Designing a nanobody against a Vibrio helicase

This site on a Vibrio helicase posed a mixed chemical problem. Aromatic and aliphatic side chains lay among arginines and acidic residues, so a binder had to cover greasy surface without burying unpaired charges.

Target sequence: MKVEIGIHTSAELLQELKEQRIQLNPFALQLFEDQMIQTKQRGQTLSVLVITPSDLGAPFGATLAELVEHAAQKDLEPCPLAVAPYLLLQDILLTKDEYVTLASLPIAKEETYPRGLYLRKRDDGLWLRGYRCDDDFIFPPSMKFVFIDLKAPQEG

Starting nanobody: EVQLLESGGGEVQPGGSLRLSCAASGFTFSSSVLSWYRQAPGKQREWVSVIFDGGNTLYAESVKGRFTISRDNAKNTLYLQMSSLRAEDTAVYYCVRLSTPSSSSPEPFTDYWGQGTLVTVKP

Here is the predicted structure of the unmutated complex.
């Protein structure tokens, strides 16, 4: 599927999320405050794919580093953080009570700093949420991840 | 079992003050990230404030300069000191522990919410 990113400054993006009634948890707020969610202010279209650790060859789950390694063998790459809010603004990927984790590289070496973002749809609407986890945390085999799909056909 | 119990809500006049408390158990309090949310009648839940395990804080613009979040790690208690209260601060206030999954805490992406305490600012 396609997602368009980079249209907004970080401040404009945060305001647009608020106007669309998309809620942010404190870790997501921290990432915006720290300027970690960067945009180019020019549109960019990326192809993304939802996949699980099981589909990546980890039927008992995997760490984030292992998932990135397995994904690379299938021409899948981690996403820039900005992909997450733009997926929510375009209202794609989620059904009720569903969540999807954005596959992204660790932002900082400290495990106490947020590792990335996940998307959640609840009864009270859409959420952009940051998360922390230890580097050795095993993500369940059925957990959905979004990667950039390098093999997707170009528009045209 | 994670438990969060809010208290200190009640009725107050405009310009008044209240201090909310949240008694916590069932998790390592000192390493947790803790937050206050509120929900006014007929409105969406709204984030109010967060205190991180390192002690830094963030506030919603609507409460900056009027509310102070704090924690007492020895008492496993989170506080929200509210001052200069306005009618628009009327809401149920919730204590929230943010999920921090780890190899020793394997529950992914589950935030824990208290039952809430009602704050009413009289017109």
């Amino acid at each position: 599927m396609k997602v368009e990113i980079g249209i907004h400054t970080s401040a404009e993006l945060l305001q647009e999320l608020k106007e669309q009634r998309i809620q942010l948890n404190p870790f997501a707020l921290q990432l915006f405050e720290d300027q970690m969610i960067q945009t180019k202010q020019r549109g960019q279209t990326l192809s993304v794919l939802v996949i699980t650790p099981s589909d990546l060859g980890a039927p008992f789950g995997a760490t984030l580093a292992e998932l990135v390694e397995h994904a690379a063998q299938k021409d899948l790459e981690p996403c820039p953080l900005a992909v997450a809010p733009y997926l929510l603004l375009q209202d794609i990927l989620l059904t009720k009570d569903e969540y999807v984790t954005l596959a992204s590289l660790p932002i900082a070496k400290e495990e106490t700093y947020p590792r990335g973002l996940y998307l959640r749809k609840r009864d009270d609407g859409l959420w952009l949420r940051g998360y922390r986890c230890d580097d050795d945390f095993i993500f369940p085999p059925s957990m959905k991840f979004v990667f950039i799909d390098l093999k997707a056909p170009q528009e045209g | 079992e994670v438990q969060l119990l809010e208290s200190g809500g009640g009725e107050v006049q405009p310009g008044g003050s209240l201090r909310l408390s949240c008694a916590a158990s069932g998790f390592t309090f000192s390493s947790s990230v803790l937050s206050w949310y509120r929900q006014a009648p007929g409105k969406q839940r709204e984030w109010v404030s967060v205190i991180f395990d390192g002690g830094n804080t963030l506030y919603a613009e609507s409460v900056k300069g009027r509310f102070t979040i704090s924690r007492d790690n020895a008492k496993n208690t989170l506080y929200l000191q509210m001052s200069s209260l306005r009618a628009e601060d009327t809401a149920v206030y919730y204590c929230v522990r943010l999920s921090t999954p780890s190899s020793s805490s394997p529950e992914p992406f589950t935030d824990y919410w208290g039952q809430g305490t009602l704050v009413t600012v009289k017109p």

All structures were computer models, and effects on binding were predicted from them rather than measured. Numbering ran sequentially along each chain, not by an antibody scheme. Each step made replacements in the parent sequence, the best binder so far.

1. S31→K + P101→L gave stronger predicted binding than the starting nanobody and became the parent sequence. In CDR3, proline had packed only against target F137. Leucine also reached Y131, C133 and F139, and its backbone hydrogen-bonded to those of R132 and D134. The CDR1 lysine merely grazed target R132, so leucine seemed the likelier contributor, although neither was tested alone.

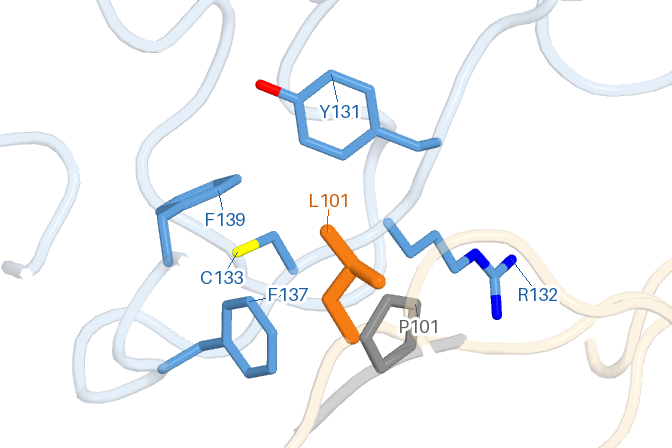
P101→L, with the old side chain gray, the new one orange, and target Y131, R132, C133, F137 and F139 blue. The close-ups each come from a single predicted structure, whose polar contacts are dashed; the text counts only contacts that most of the models share.

2. The L98→G + P108→R variant was dropped, being predicted to bind worse. Within CDR3, glycine gave up leucine's packing against target P26 and F27, while arginine lost proline's contact with target M143 and found no steady partner. New polar contacts elsewhere apparently did not compensate.

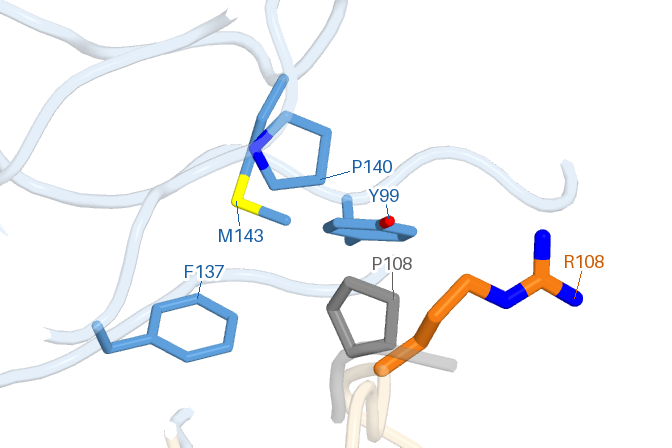
P108→R beside target Y99, F137, P140 and M143.

3. The modelled interface for F52→L + F109→E was far worse than that of the parent sequence. Binder F109 in CDR3 had nestled among target Y99, Y118, Y131 and M143, a patch presumably ill suited to a carboxylate; glutamate only brushed Y118 and R120. In CDR2, leucine lost the ring's packing against target F27 and Q30.

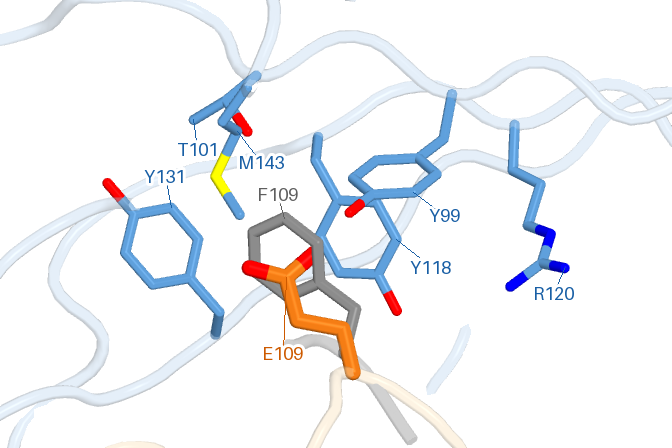
F109→E with target Y99, Y118, R120, Y131 and M143.

4. For N56→R + L98→S, computed binding was stronger, and both replacements were carried forward. In CDR2, arginine formed a salt bridge with target D34, where asparagine had lacked a partner. Serine kept contact with target F27 but lost P26, so the new charge pair may have outweighed reduced packing.

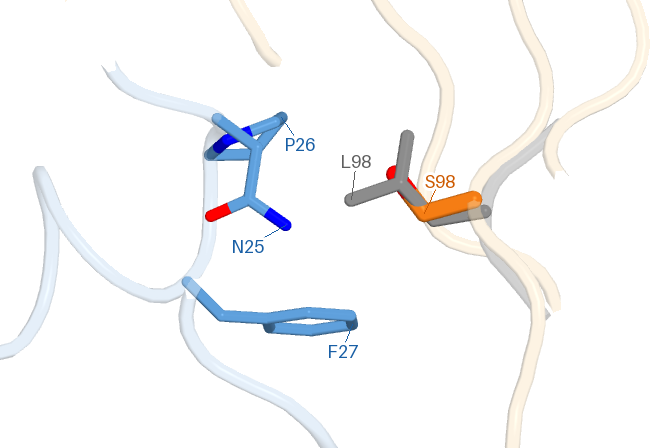
L98→S near target N25, P26 and F27.

5. L101→M + S102→Y brought no clear predicted gain or loss and was not kept. Tyrosine took over leucine's contacts with target Y131, C133, F137 and F139, while methionine lay against C133 and serine's former partner, D134. Tyrosine also reached target M143, but binder P108 and F109 lost it. CDR3 seemed to have mostly redistributed its contacts.

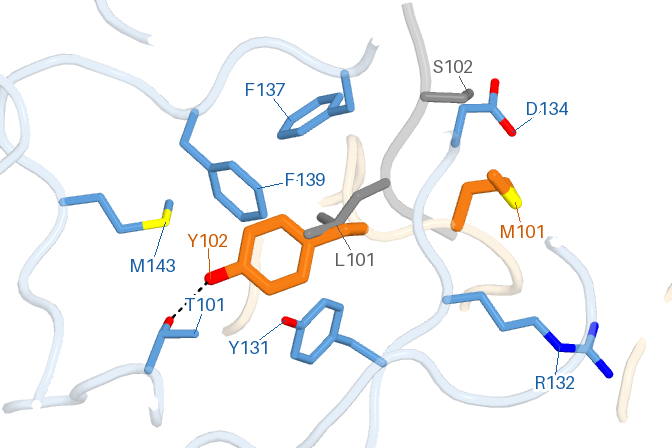
L101→M + S102→Y among target Y131, D134, F137, F139 and M143.

6. The interface for S98→F + L101→P was predicted to be better, making this the parent sequence. Where serine had met only target F27, phenylalanine spanned N25, P26, W127 and R129, linking the helix region to the strands. The restored proline retained just target F137, although binder S103 gained a hydrogen bond to target D134 and binder D111 a salt bridge to target R122. The broad ring plausibly helped offset leucine's lost contacts.

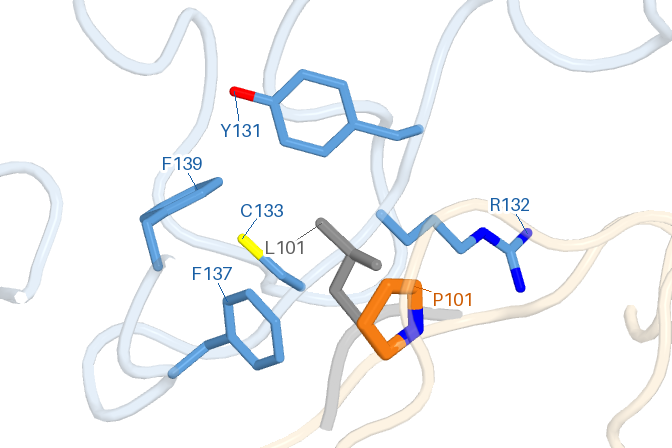
L101→P beside target Y131, R132, C133, F137 and F139.

7. With F98→Y + S103→R, expected binding was far weaker than that of the parent sequence. Tyrosine kept target N25 and P26 but exchanged W127 and R129 for F27, perhaps because its hydroxyl did not fit the original position. In the same loop, arginine lost serine's hydrogen bonds to target D134.

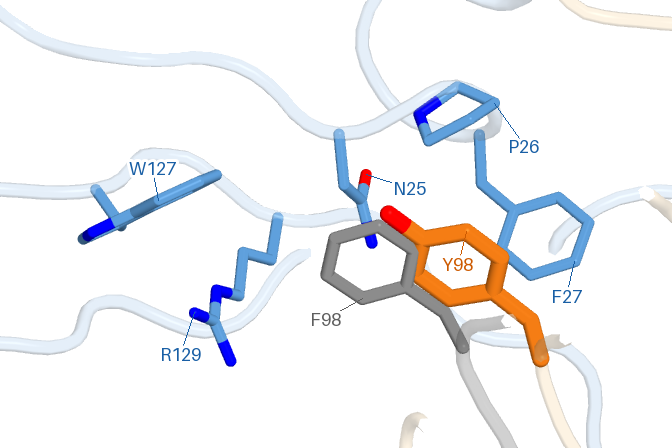
F98→Y with target N25, P26, F27, W127 and R129.

8. The F109→Y + D111→L variant was discarded, with much poorer predicted binding. Tyrosine retained only target Y118 from phenylalanine's cluster of partners. Leucine, also in CDR3, could not replace aspartate's salt bridges to target R122 and R129. Either loss could have dominated.

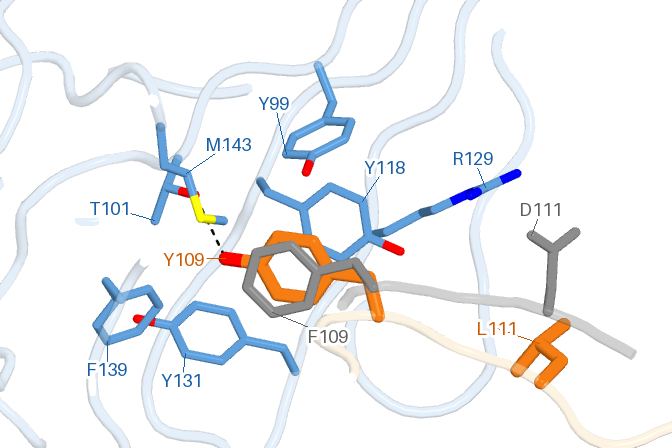
F109→Y + D111→L near target Y99, Y118, R129, Y131 and M143.

9. The computed interface for R56→N + S103→R was about equal to that of the parent sequence, which stayed. Asparagine surrendered the salt bridge to target D34, while the new arginine traded hydrogen bonds with target D134 for a bridge to D136. These effects may have cancelled. Tolerance of S103→R here cast suspicion on the tyrosine in step 7.

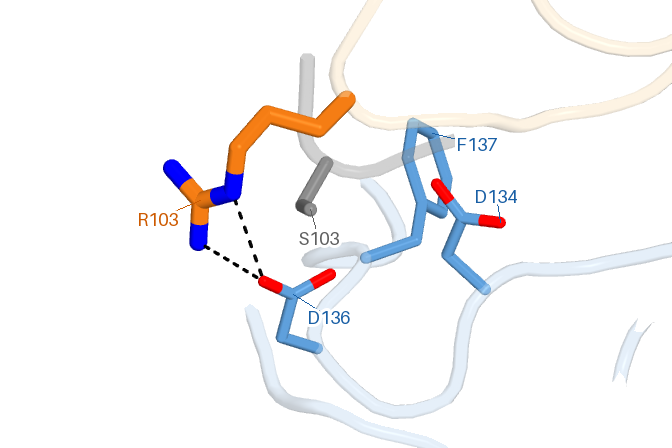
S103→R beside target D134, D136 and F137.

10. For F52→W + F98→L, predicted binding was far weaker. Tryptophan gained a hydrogen bond to target Q30 but left P26. Leucine rested on target P26 and F27 without reaching W127 or R129. Shorter reach in CDR3, extra bulk in CDR2, or both could have been responsible.

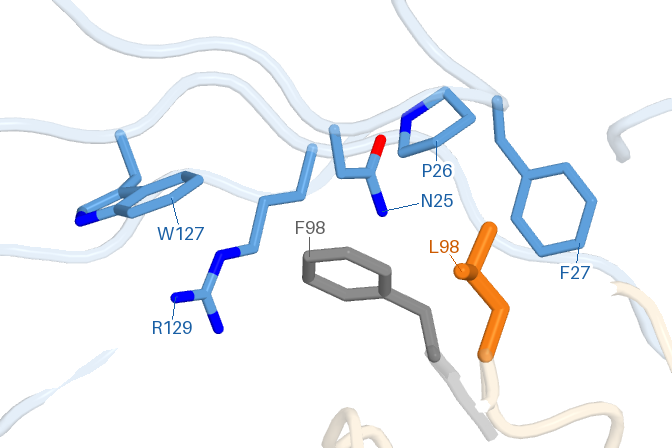
F98→L among target N25, P26, F27, W127 and R129.

11. V33→S + F109→G was rejected, binding much worse in the model. Glycine erased all of phenylalanine's steady contacts, and serine in CDR1 only skimmed target F27, where valine had covered P26 and F27. The binder also shifted, consistent with losing nonpolar support on two patches at once.

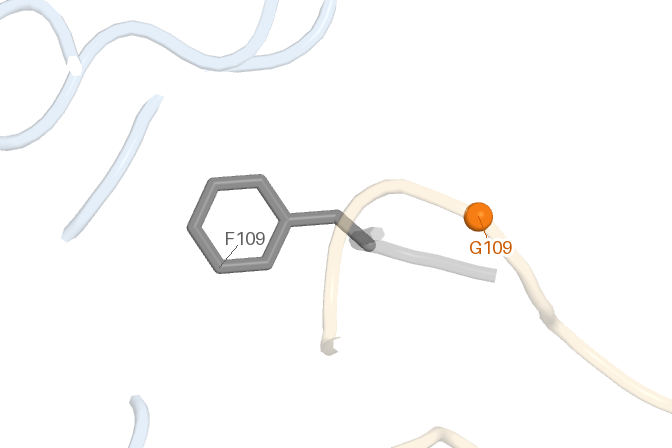
F109→G, with the old binder laid onto the new pose and no target residue close enough to draw.

12. The predicted interface for F98→P + S103→D was far worse than that of the parent sequence. Proline touched target P26 and F27 but missed N25, W127 and R129. Aspartate lost serine's contacts with target D134 and D136, possibly through repulsion between like charges.

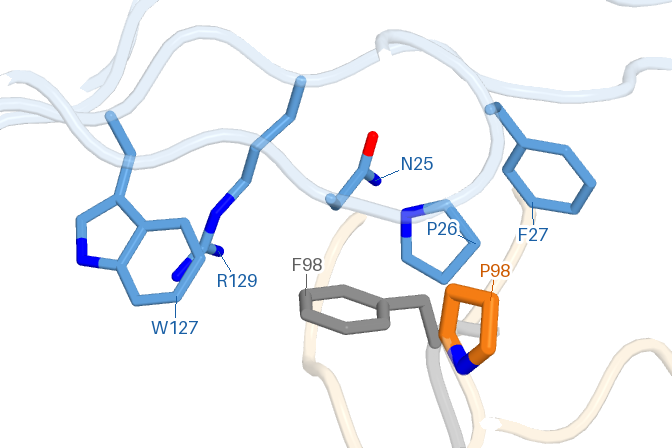
F98→P near target N25, P26, F27, W127 and R129.

13. With S35→N + L58→R, computed binding was weaker. Asparagine in CDR1 packed more fully against target P26 than serine had, and arginine in CDR2 replaced packing on target L29 and E33 with a salt bridge to E33. However, binder R56 lost its bridge to target D34, and binder F52 lost target Q30, suggesting that the gains came at their neighbours' expense.

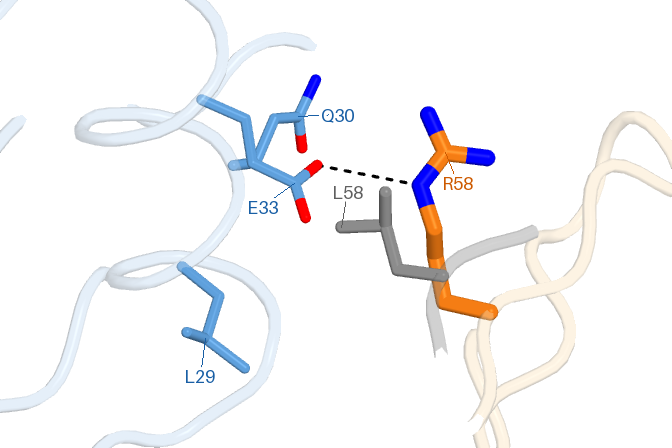
L58→R beside target L29, Q30 and E33.

14. The R56→Y + F109→M variant was set aside, as it was expected to bind worse. Tyrosine forfeited the salt bridge to target D34. Methionine still met target Y99, Y118 and Y131, but lost M143 and the backbone hydrogen bond to R120. A flexible nonpolar chain thus appeared to imitate the ring only partly.

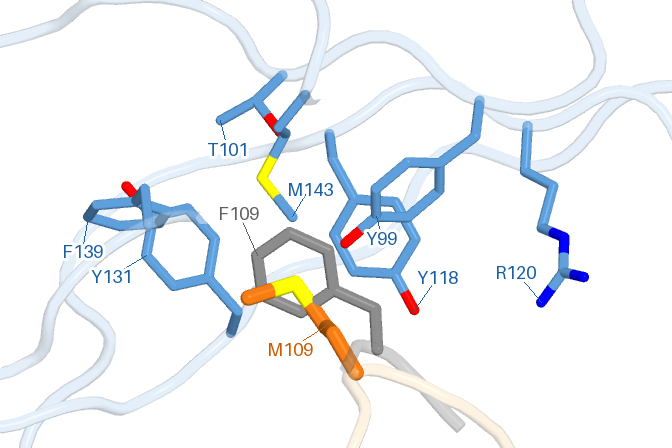
F109→M among target Y99, Y118, R120, Y131 and M143.

15. The modelled interface for F98→Y + S103→V was much worse, leaving the parent sequence unchanged. Tyrosine again missed target W127 and R129, and valine, which lacks a hydroxyl, lost the hold on target D134. As with every replacement of binder F98, binder V33 also lost contact with target P26.

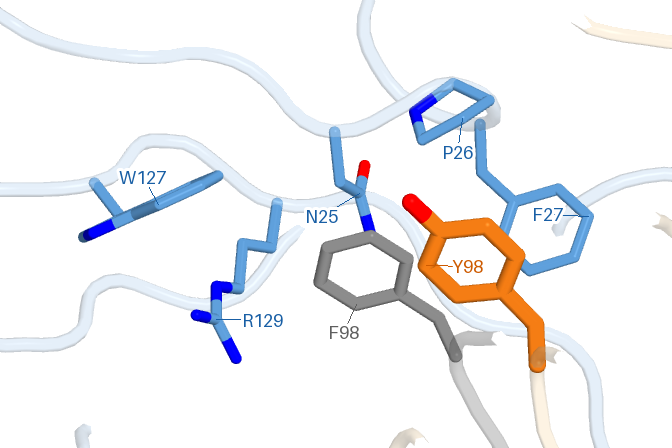
F98→Y beside target N25, P26, F27, W127 and R129.

The best design came from step 6 and differed from the start by S31→K + N56→R + L98→F. Its predicted binding was far better than the starting nanobody's, and its interface was modelled with confidence.

Final sequence: EVQLLESGGGEVQPGGSLRLSCAASGFTFSKSVLSWYRQAPGKQREWVSVIFDGGRTLYAESVKGRFTISRDNAKNTLYLQMSSLRAEDTAVYYCVRFSTPSSSSPEPFTDYWGQGTLVTVKP

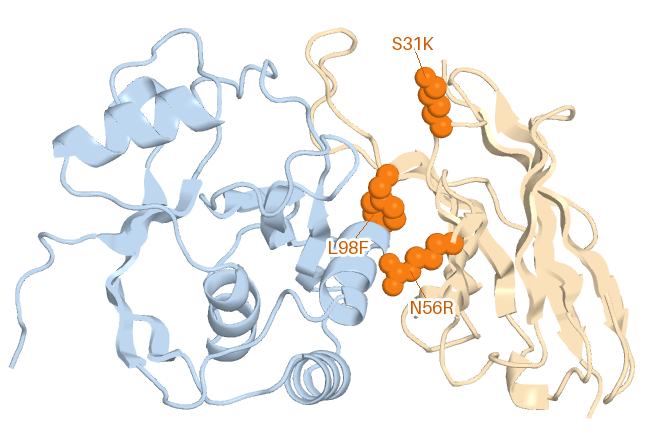
The final complex, with the target pale blue, the binder pale orange, and side chains that differ from the start as orange spheres.

Overall, the predictions favored two phenylalanines in CDR3: F98 spanning target P26, W127 and R129, and F109 among target Y99, Y118, Y131 and M143. Nonpolar binder V33, F52 and L58 covered the target helix. Around them, binder R56 paired with target D34, binder D53 with target R132, binder D111 with target R122 and R129, and binder S103 with target D134.

Because replacements came in pairs, individual preferences remained inferences. The predictions disfavored variants that replaced either CDR3 phenylalanine, even with tyrosine, placed an acid beside target D134 and D136, or gained a salt bridge while disrupting nearby contacts. They favored well-fitted nonpolar rings supported by complementary charges.